The target was a YbaB/EbfC DNA-binding family protein from Amycolatopsis, or possibly one domain of it: MDGQIQYREFASALRGFRKTLTGIEATADSPGGLVRATTDAHGRLLELELDRRIYRATDSRALAATIAMTVHAAAEAARAEIERIAGELFSR

The starting design was a 93-residue minibinder: MSRKRRVLRFRFESEDLPPDVEALFRRIARALRDLPLSDEEKDGVISLVLYLASGIYEPEALAEAFDRAVRRKERRPPPPPGVRITAEIVEED

The two are predicted to dock like this:
Amino acid sequence: MDGQIQYREFASALRGFRKTLTGIEATADSPGGLVRATTDAHGRLLELELDRRIYRATDSRALAATIAMTVHAAAEAARAEIERIAGELFSR
Amino acid sequence: MSRKRRVLRFRFESEDLPPDVEALFRRIARALRDLPLSDEEKDGVISLVLYLASGIYEPEALAEAFDRAVRRKERRPPPPPGVRITAEIVEED
Repeated sequence: MDGQIQYREFASALRGFRKTLTGIEATADSPGGLVRATTDAHGRLLELELDRRIYRATDSRALAATIAMTVHAAAEAARAEIERIAGELFSR
Repeated sequence: MSRKRRVLRFRFESEDLPPDVEALFRRIARALRDLPLSDEEKDGVISLVLYLASGIYEPEALAEAFDRAVRRKERRPPPPPGVRITAEIVEED
């Protein structure tokens, strides 16, 4: 009896977790707010915003580094959200 | 009086259809038209966006993609299959 109830609760939690994962997006901003990136749960880039002020300082390596850092920060935030949700679903 | 913020926004969406390469480049070029960039720098941004759409997020690779496009005007990489890219200028209050 208890095993069937816990199995159903576990299965329900897994279904909710899988559904939530498909909807996770996270957004990060670069220092100064000149770059904003949004990624999905897999860390894929969904949206990138570049403020017009970013074109004033035209060091290509600095621009690329800022974009890369912001994309990685969004991906990290999406991963942290997954870990938070998993912790809530599978905690004791 | 509010201060408007202009941003160049790229969106990357999953797409099962083959990419329309000419329409893609037209959309990106339209969004870049009024920015204070040289034609060479606009080519750099396009190359950067194509690398990002392909899932390449390493800063050295992105910088090289930008610099190669700016310096050489060499053939761009093809857009990745299964990704639709849109580009627009957005003003925020």

The site combined an exposed strand of the target, from Leu46 to Asp51, with the helical surface beside it, which included Tyr55, Ser60, Ala65 and Val71. The binder laid its first strand along the target's strand and rested its helices and loops on that neighboring surface. All structures and binding effects described here were predicted, not measured.

We began with L8A+R11G. The binder's Leu8 shared a backbone hydrogen bond with the target's Leu50, and its Arg11 formed a salt bridge with the target's Glu47. The pair left a much weaker binder in the prediction, with no reliable docked structure. Glycine removed a charge and may also have loosened the strand, although the two replacements could not be judged separately here.

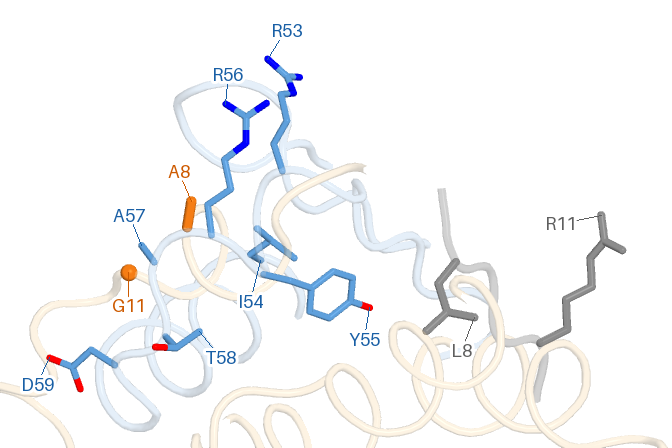
L8A+R11G overlaid on the earlier pose near target residues Arg53 to Asp59, with old side chains gray, new ones orange and the target blue. The close-ups each come from a single predicted structure, whose polar contacts are dashed; the description keeps to bonds found in a majority of the models.

Next came F10L+V21P. The binder's Phe10 lay against the target's Leu48 and paired with its backbone, while Val21, in the first helix, had no lasting target contact. With both in place, the target was predicted to be engaged far worse than by the working design. No dependable pose emerged. Leucine may have covered Leu48 less well, or proline may have disturbed the helix.

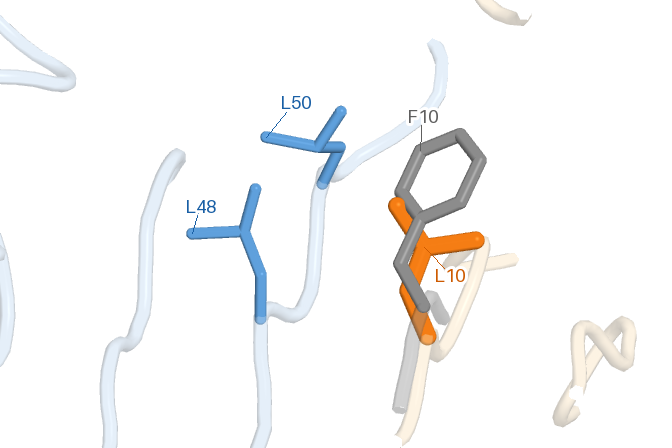
F10L beside the target's Leu48 and Leu50.

In R9N+L35I, the binder's Arg9 had bridged the target's Glu47 and Glu49, and its loop residue Leu35 had touched the target's Tyr55. In terms of binding, this design was computed to be far inferior to the working design. Its placement was uncertain. Neutral asparagine cannot form salt bridges, a plausible cost, but the isoleucine may have contributed too.

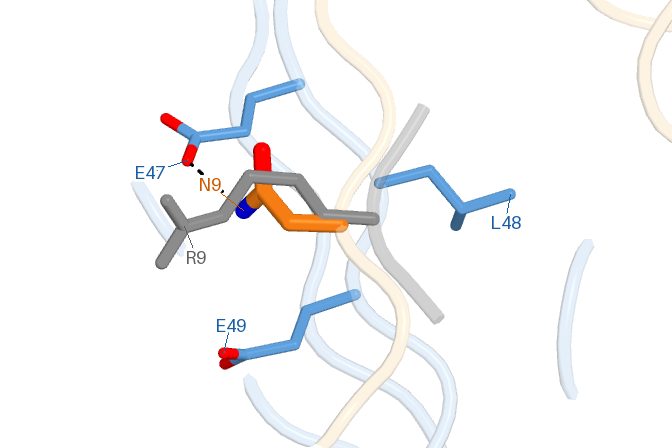
R9N with the target's Glu47, Leu48 and Glu49.

R5H+P59V altered two separate areas. The binder's Arg5 paired with the target's Asp51 and bonded to the Gly33 backbone, while Pro59, in the third helix, sat against the target's Ala65 and Ala68. The variant's affinity was estimated to be far below that of the working design. The model found no convincing complex, perhaps because histidine lacked arginine's reach and steady charge, or because valine changed the start of the helix.

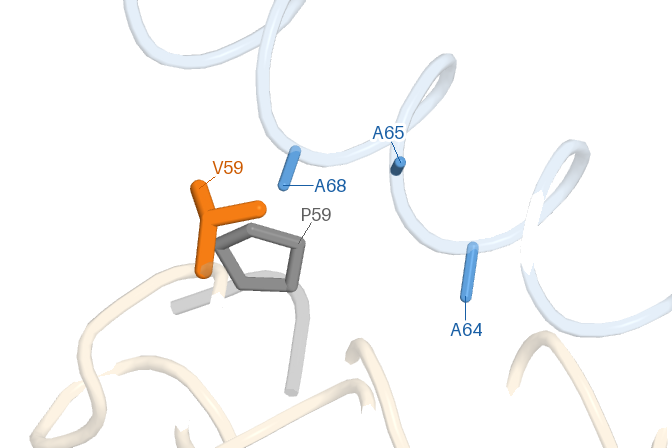
P59V near the target's Ala64, Ala65 and Ala68.

Consider A63F, at a third-helix position where the binder's alanine touched the target's Arg61. Relative to the working design, predicted affinity was lowered. Phenylalanine still met Arg61, but the binder lost contacts from Leu35 to Tyr55, Leu52 to Ile67 and Pro59 to Ala65. The rigid ring probably nudged the surfaces apart.

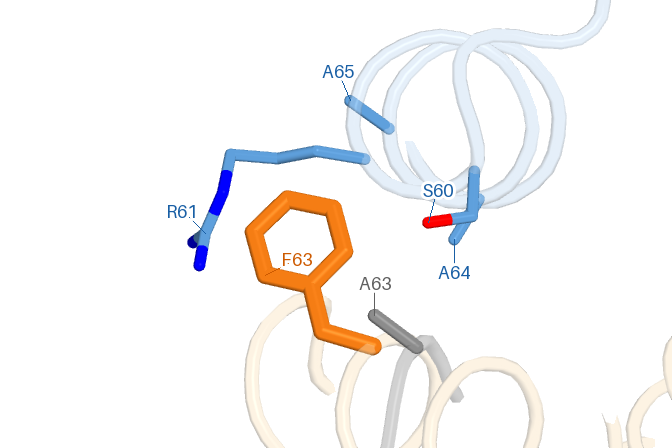
A63F among the target's Ser60, Arg61, Ala64 and Ala65.

Y51F+Y57E replaced two binder tyrosines. Tyr51 had no regular target partner, whereas Tyr57, in a loop, lay on the target's Leu45 and Val71 and hydrogen-bonded to the Leu45 backbone. These replacements left a much weaker predicted binder, without a trustworthy pose. A charged glutamate seemed ill suited to that greasy patch, though it was not tested alone.

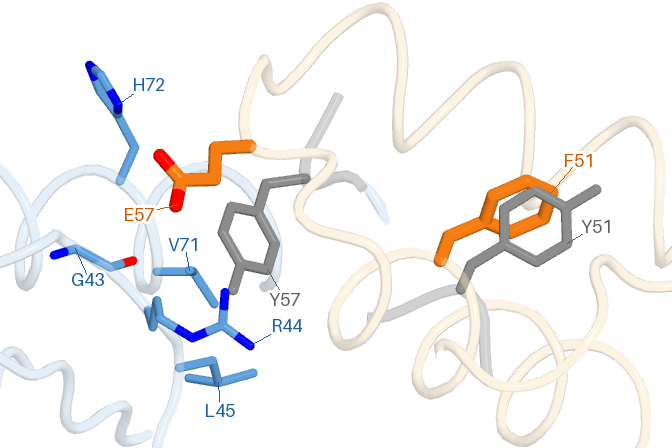
Y51F+Y57E, shown with the target's Arg44, Leu45 and Val71.

F10M+L62M+E92K followed. The binder's Phe10 covered the target's Leu48, Leu62 grazed Ala64, and Glu92, on the second strand, sat near the similarly charged Glu49. With all three in place, modelled engagement was far worse than for the working design. The docking was unresolved. Lysine should have eased the repulsion, so suspicion fell on the flexible methionines, without proof against either.

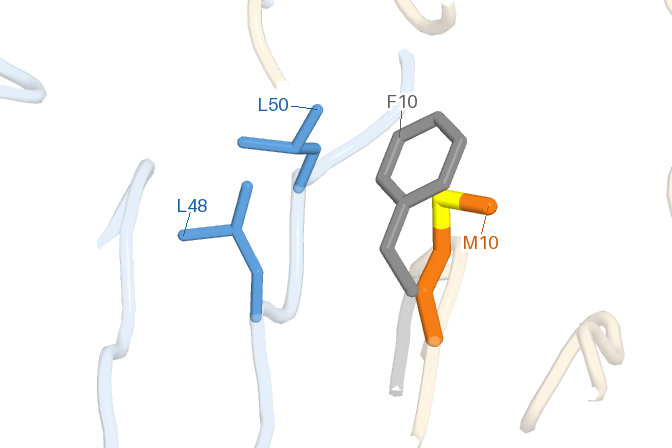
F10M next to the target's Leu48 and Leu50.

E15V changed a binder loop residue that made no consistent contact with the target. In terms of binding, it was predicted to be superior to the working design. Valine made no steady contact either, although the binder's Glu92 gained a salt bridge to the target's Arg36. Removing a negative charge may have helped beside an acidic strand, but the local contacts did not explain the gain. E15V was carried forward.

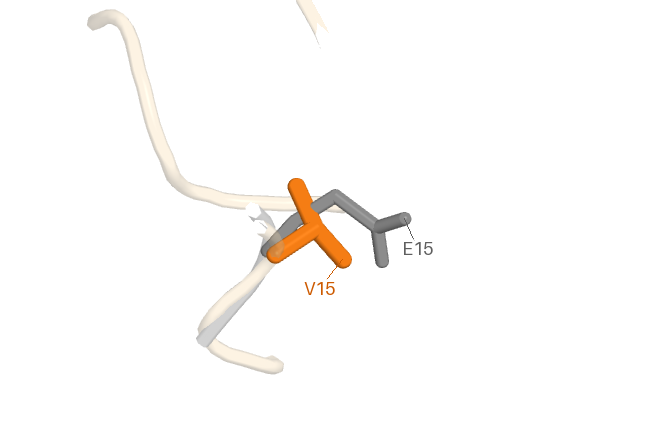
E15V, with no target residue close enough to be drawn.

P59A changed only the binder proline that rested on the target's Ala65 and Ala68. This variant's affinity was estimated to be far lower than the working design's, and no credible pose remained. Together with the earlier valine result, this suggested that proline's ring supplied a fit or a backbone restraint that neither substitute could match.

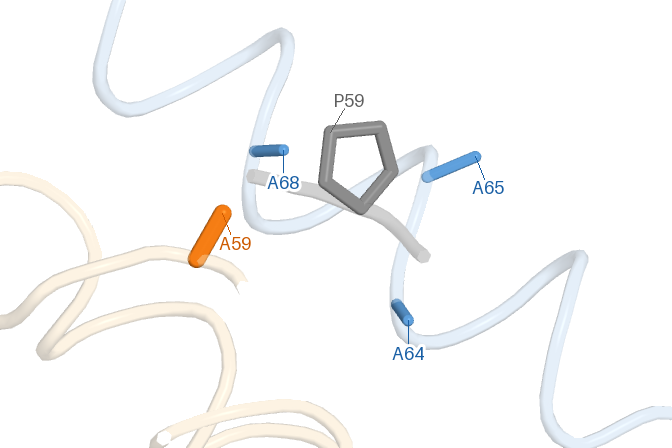
P59A superimposed on the earlier pose, near the target's Ala64, Ala65 and Ala68.

Now take R11K+Y57F. The binder's Arg11 bridged to the target's Glu47, and Tyr57 both touched Leu45 and Val71 and bonded to the Leu45 backbone. Relative to the working design, computed affinity fell sharply. Lysine still touched Glu47 and phenylalanine kept both hydrophobic neighbors, but the salt bridge and hydrogen bond were gone. Those polar links probably mattered, in proportions we could not separate.

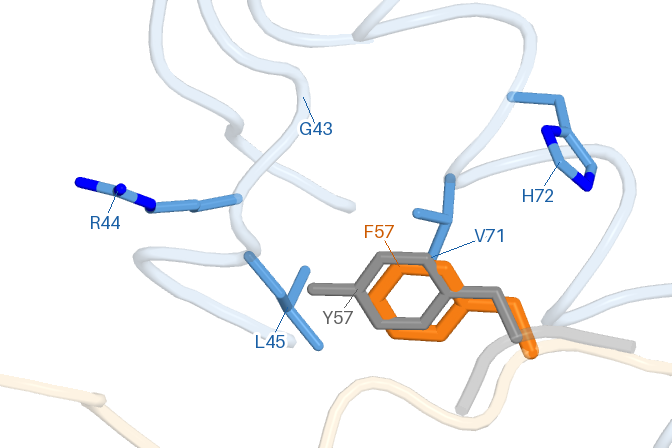
Y57F with the target's Arg44, Leu45 and Val71.

R6F+Y57F+E92W introduced three aromatic side chains. The binder's Arg6 had paired backbones with the target's Arg52, Tyr57 had bonded to Leu45, and Glu92 had bridged to Arg36 while lying near Glu49. The combination left a far weaker binder by prediction, with no settled pose. The missing tyrosine hydroxyl was again a suspect, as were bulky rings among charged neighbors.

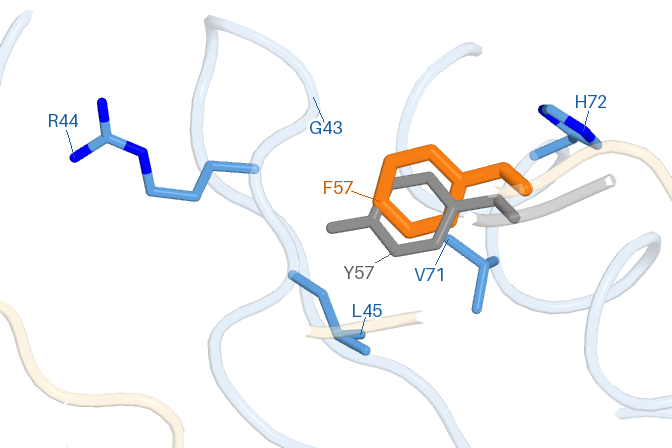
Y57F facing the target's Leu45, Val71 and His72.

Then came R9E+F12Y+Y57W. The binder's Arg9 spanned the target's Glu47 and Glu49, Phe12 touched Leu45 and Leu46 and paired with the latter's backbone, and Tyr57 occupied the Leu45 and Val71 patch. With these replacements, the target was expected to be engaged far worse than by the working design. No position could be assigned with confidence. Glutamate presumably repelled the target's acids, and the enlarged rings may have added crowding.

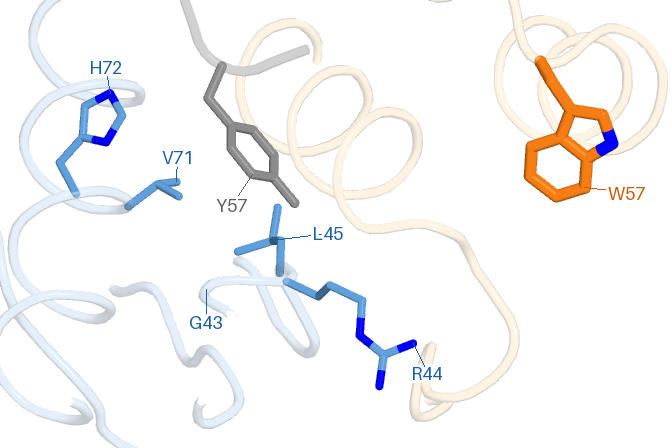
Y57W laid onto the earlier pose beside the target's Leu45 and Val71.

L37V shortened a binder loop residue that leaned on the target's Tyr55. For predicted binding, it was inferior to the working design. Valine kept that contact and the binder's Phe66 reached the target's Leu63, but the bridge from Glu92 to Arg36 disappeared. The shorter, branched side chain may have shifted the loop, though the contacts gave no clear cause.

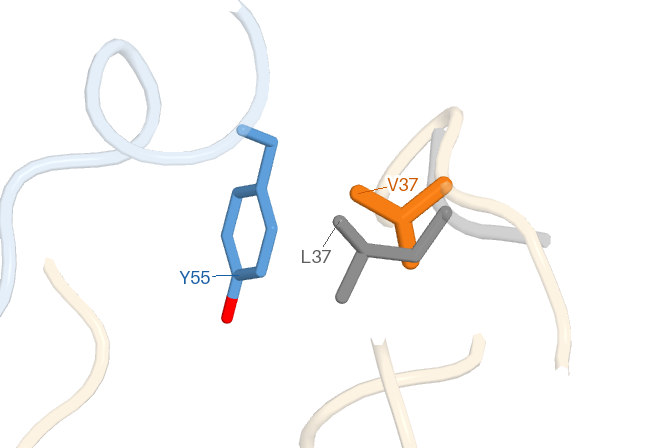
L37V and the target's Tyr55.

In V45L+E92R, the binder's Val45, in the second helix, had no stable target contact, while Glu92 was attracted to the target's Arg36 and opposed by Glu49. The variant's affinity was estimated to be higher than that of the working design. Arg92 now formed a salt bridge with Glu49, despite lying near the positive Arg36, and the new leucine brushed the target's Leu50. The binder's Arg6 lost its backbone bond to Arg52. Better charge pairing or fuller packing could have explained the gain, and both replacements were kept.

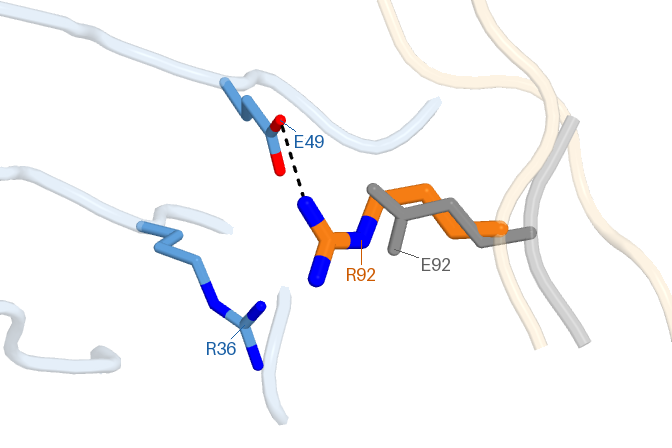
E92R with the target's Arg36 and Glu49.

Consider next R9D+L45E. The binder's Arg9 held the target's Glu47 and Glu49, and its Leu45 lightly touched Leu50. Against the working design, predicted affinity was greatly lowered, and the complex was poorly defined. One acid would have faced other acids and the second a hydrophobic surface, so either could have been responsible.

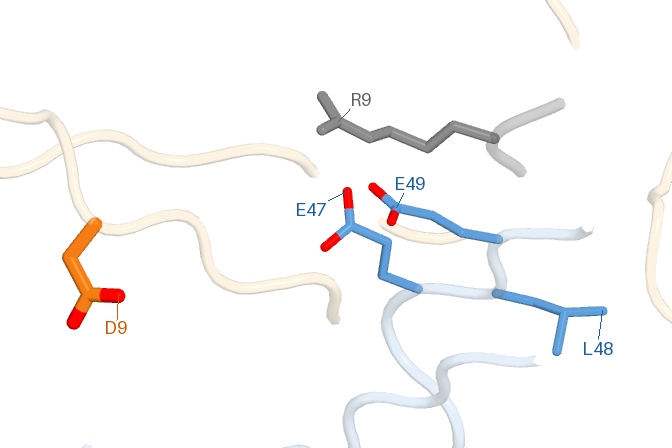
R9D overlaid on the earlier pose, with the target's Glu47, Leu48 and Glu49.

L8A was then tried alone, at the binder residue whose backbone paired with the target's Leu50. It left a weaker binder in the calculation. The backbone bond survived, and Arg6 regained its bond to the target's Arg52, but the binder's Leu35 moved from Tyr55 to Arg52. Leucine's bulk probably supported the local packing. The loss was milder than in the first design, hinting that R11G had added harm there, though the background had since changed.

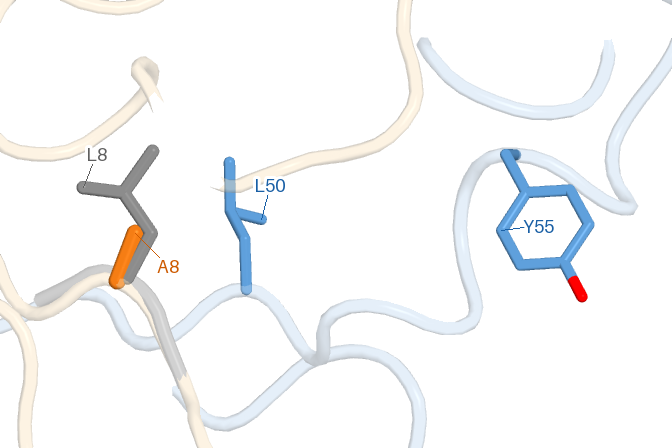
L8A near the target's Leu50 and Tyr55.

R9K+Y57H revisited the binder arginine that bridged the target's Glu47 and Glu49 and the tyrosine on its Leu45 and Val71. With this pair in place, predicted engagement was far worse than for the working design. Lysine bridged only to Glu47, and histidine retained Val71 but lost Leu45 and the hydrogen bond. Apparently a positive charge and a ring were not enough without the original shapes, although either replacement may have dominated.

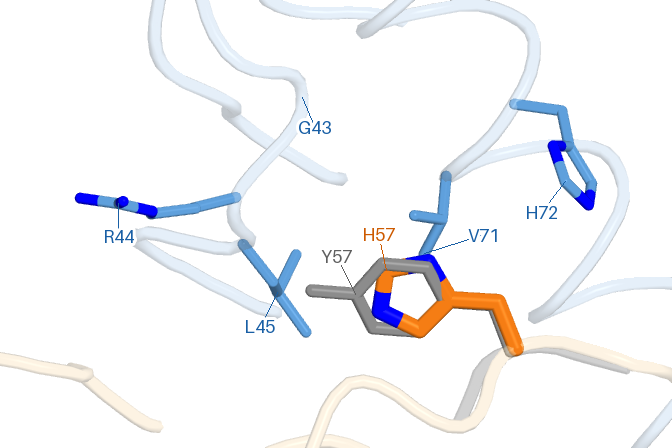
Y57H beside the target's Leu45 and Val71.

V49I enlarged a residue of the binder's second helix that had no persistent target contact. In terms of binding, it was modelled as inferior to the working design. Isoleucine just reached the target's Leu48. The extra bulk may have caused crowding, but that faint contact did not account for the loss.

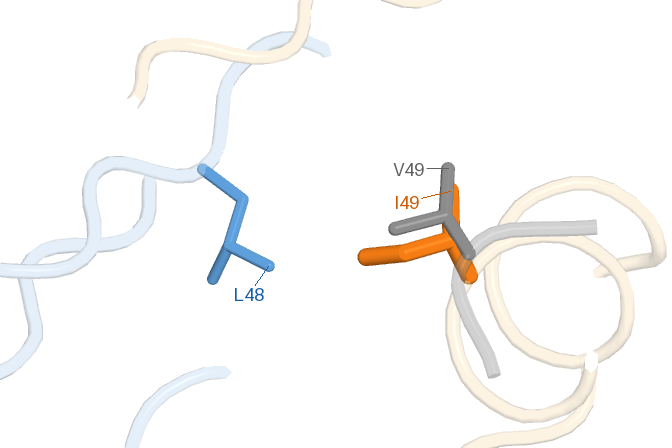
V49I next to the target's Leu48.

In I46A+A63L+F66Y, the binder's Ile46 had no steady target partner, Ala63 touched the target's Arg61, and Phe66 lay on its Ser60 and Leu63. The variant's affinity was estimated to exceed that of the working design. Ala46 stayed clear of the target, while the binder's new Leu63 settled on Ala64 and Ala65. Tyr66 hydrogen-bonded to Ser60 and the Arg61 backbone and also touched Ala64. Along the strand, Arg6 regained its backbone bond to Arg52 and Leu8 packed against Leu50, though contacts with the target's Tyr55, Ile67 and Ala65 were lost elsewhere. Leucine may have fitted where the stiffer phenylalanine had not, and tyrosine added polar links, but no replacement could be credited alone. All three were retained.

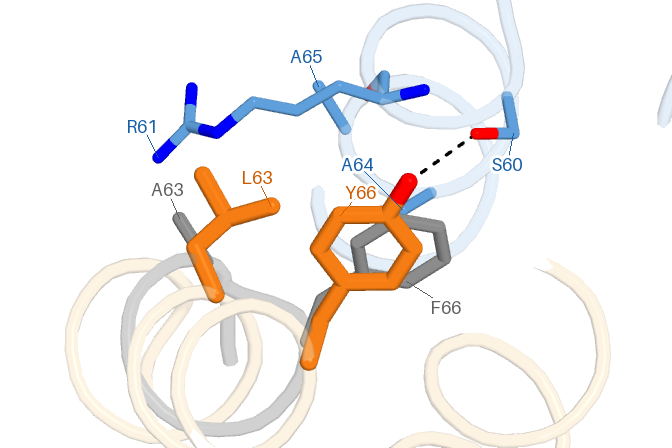
A63L+F66Y with the target's Ser60, Arg61, Ala64 and Ala65, the old binder laid onto the new pose.

That design was the best overall. It carried E15V+V45L+I46A+A63L+F66Y+E92R, had a confidently modelled interface, and was predicted to bind far better than the start: MSRKRRVLRFRFESVDLPPDVEALFRRIARALRDLPLSDEEKDGLASLVLYLASGIYEPEALLEAYDRAVRRKERRPPPPPGVRITAEIVERD

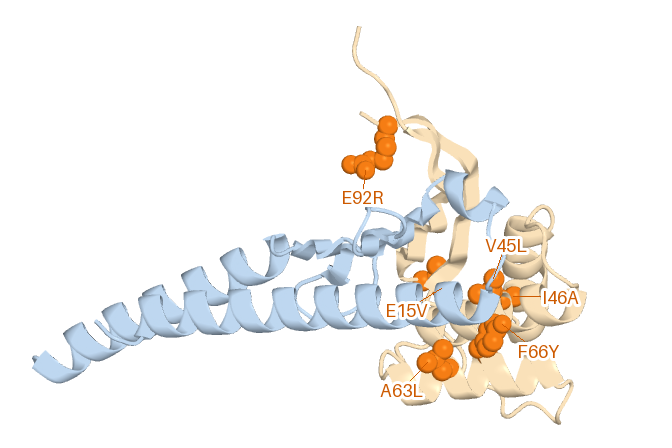
The whole final complex, with the target pale blue, the binder pale orange and side chains that differ from the start as orange spheres.

Taken together, the predictions favored a binder strand paired with the backbone of the target's Leu46, Leu48, Leu50 and Arg52. Its hydrophobic side chains, Leu8, Phe10 and Phe12, covered the target's leucines, while arginines at binder positions 5, 9, 11 and 92 met the target's Asp51, Glu47 and Glu49.

On the helical surface, they favored the binder's Tyr57, with its ring on the target's Leu45 and Val71 and its hydrogen bond to the backbone, and Pro59, which lay against Met69 and His72 in the final model. Leucines suited binder positions 37, 45 and 63, and tyrosine at 66 suited the target's Ser60 and Arg61. Away from the interface, valine was preferred to glutamate at 15.

The single replacements argued against shrinking the binder's Leu8 or Leu37, losing Pro59, enlarging Val49 or putting phenylalanine at 63. The combined designs argued, less directly, against acids facing the target's acidic strand, against exchanging Phe10 or Tyr57, and against assuming that lysine could stand in for arginine.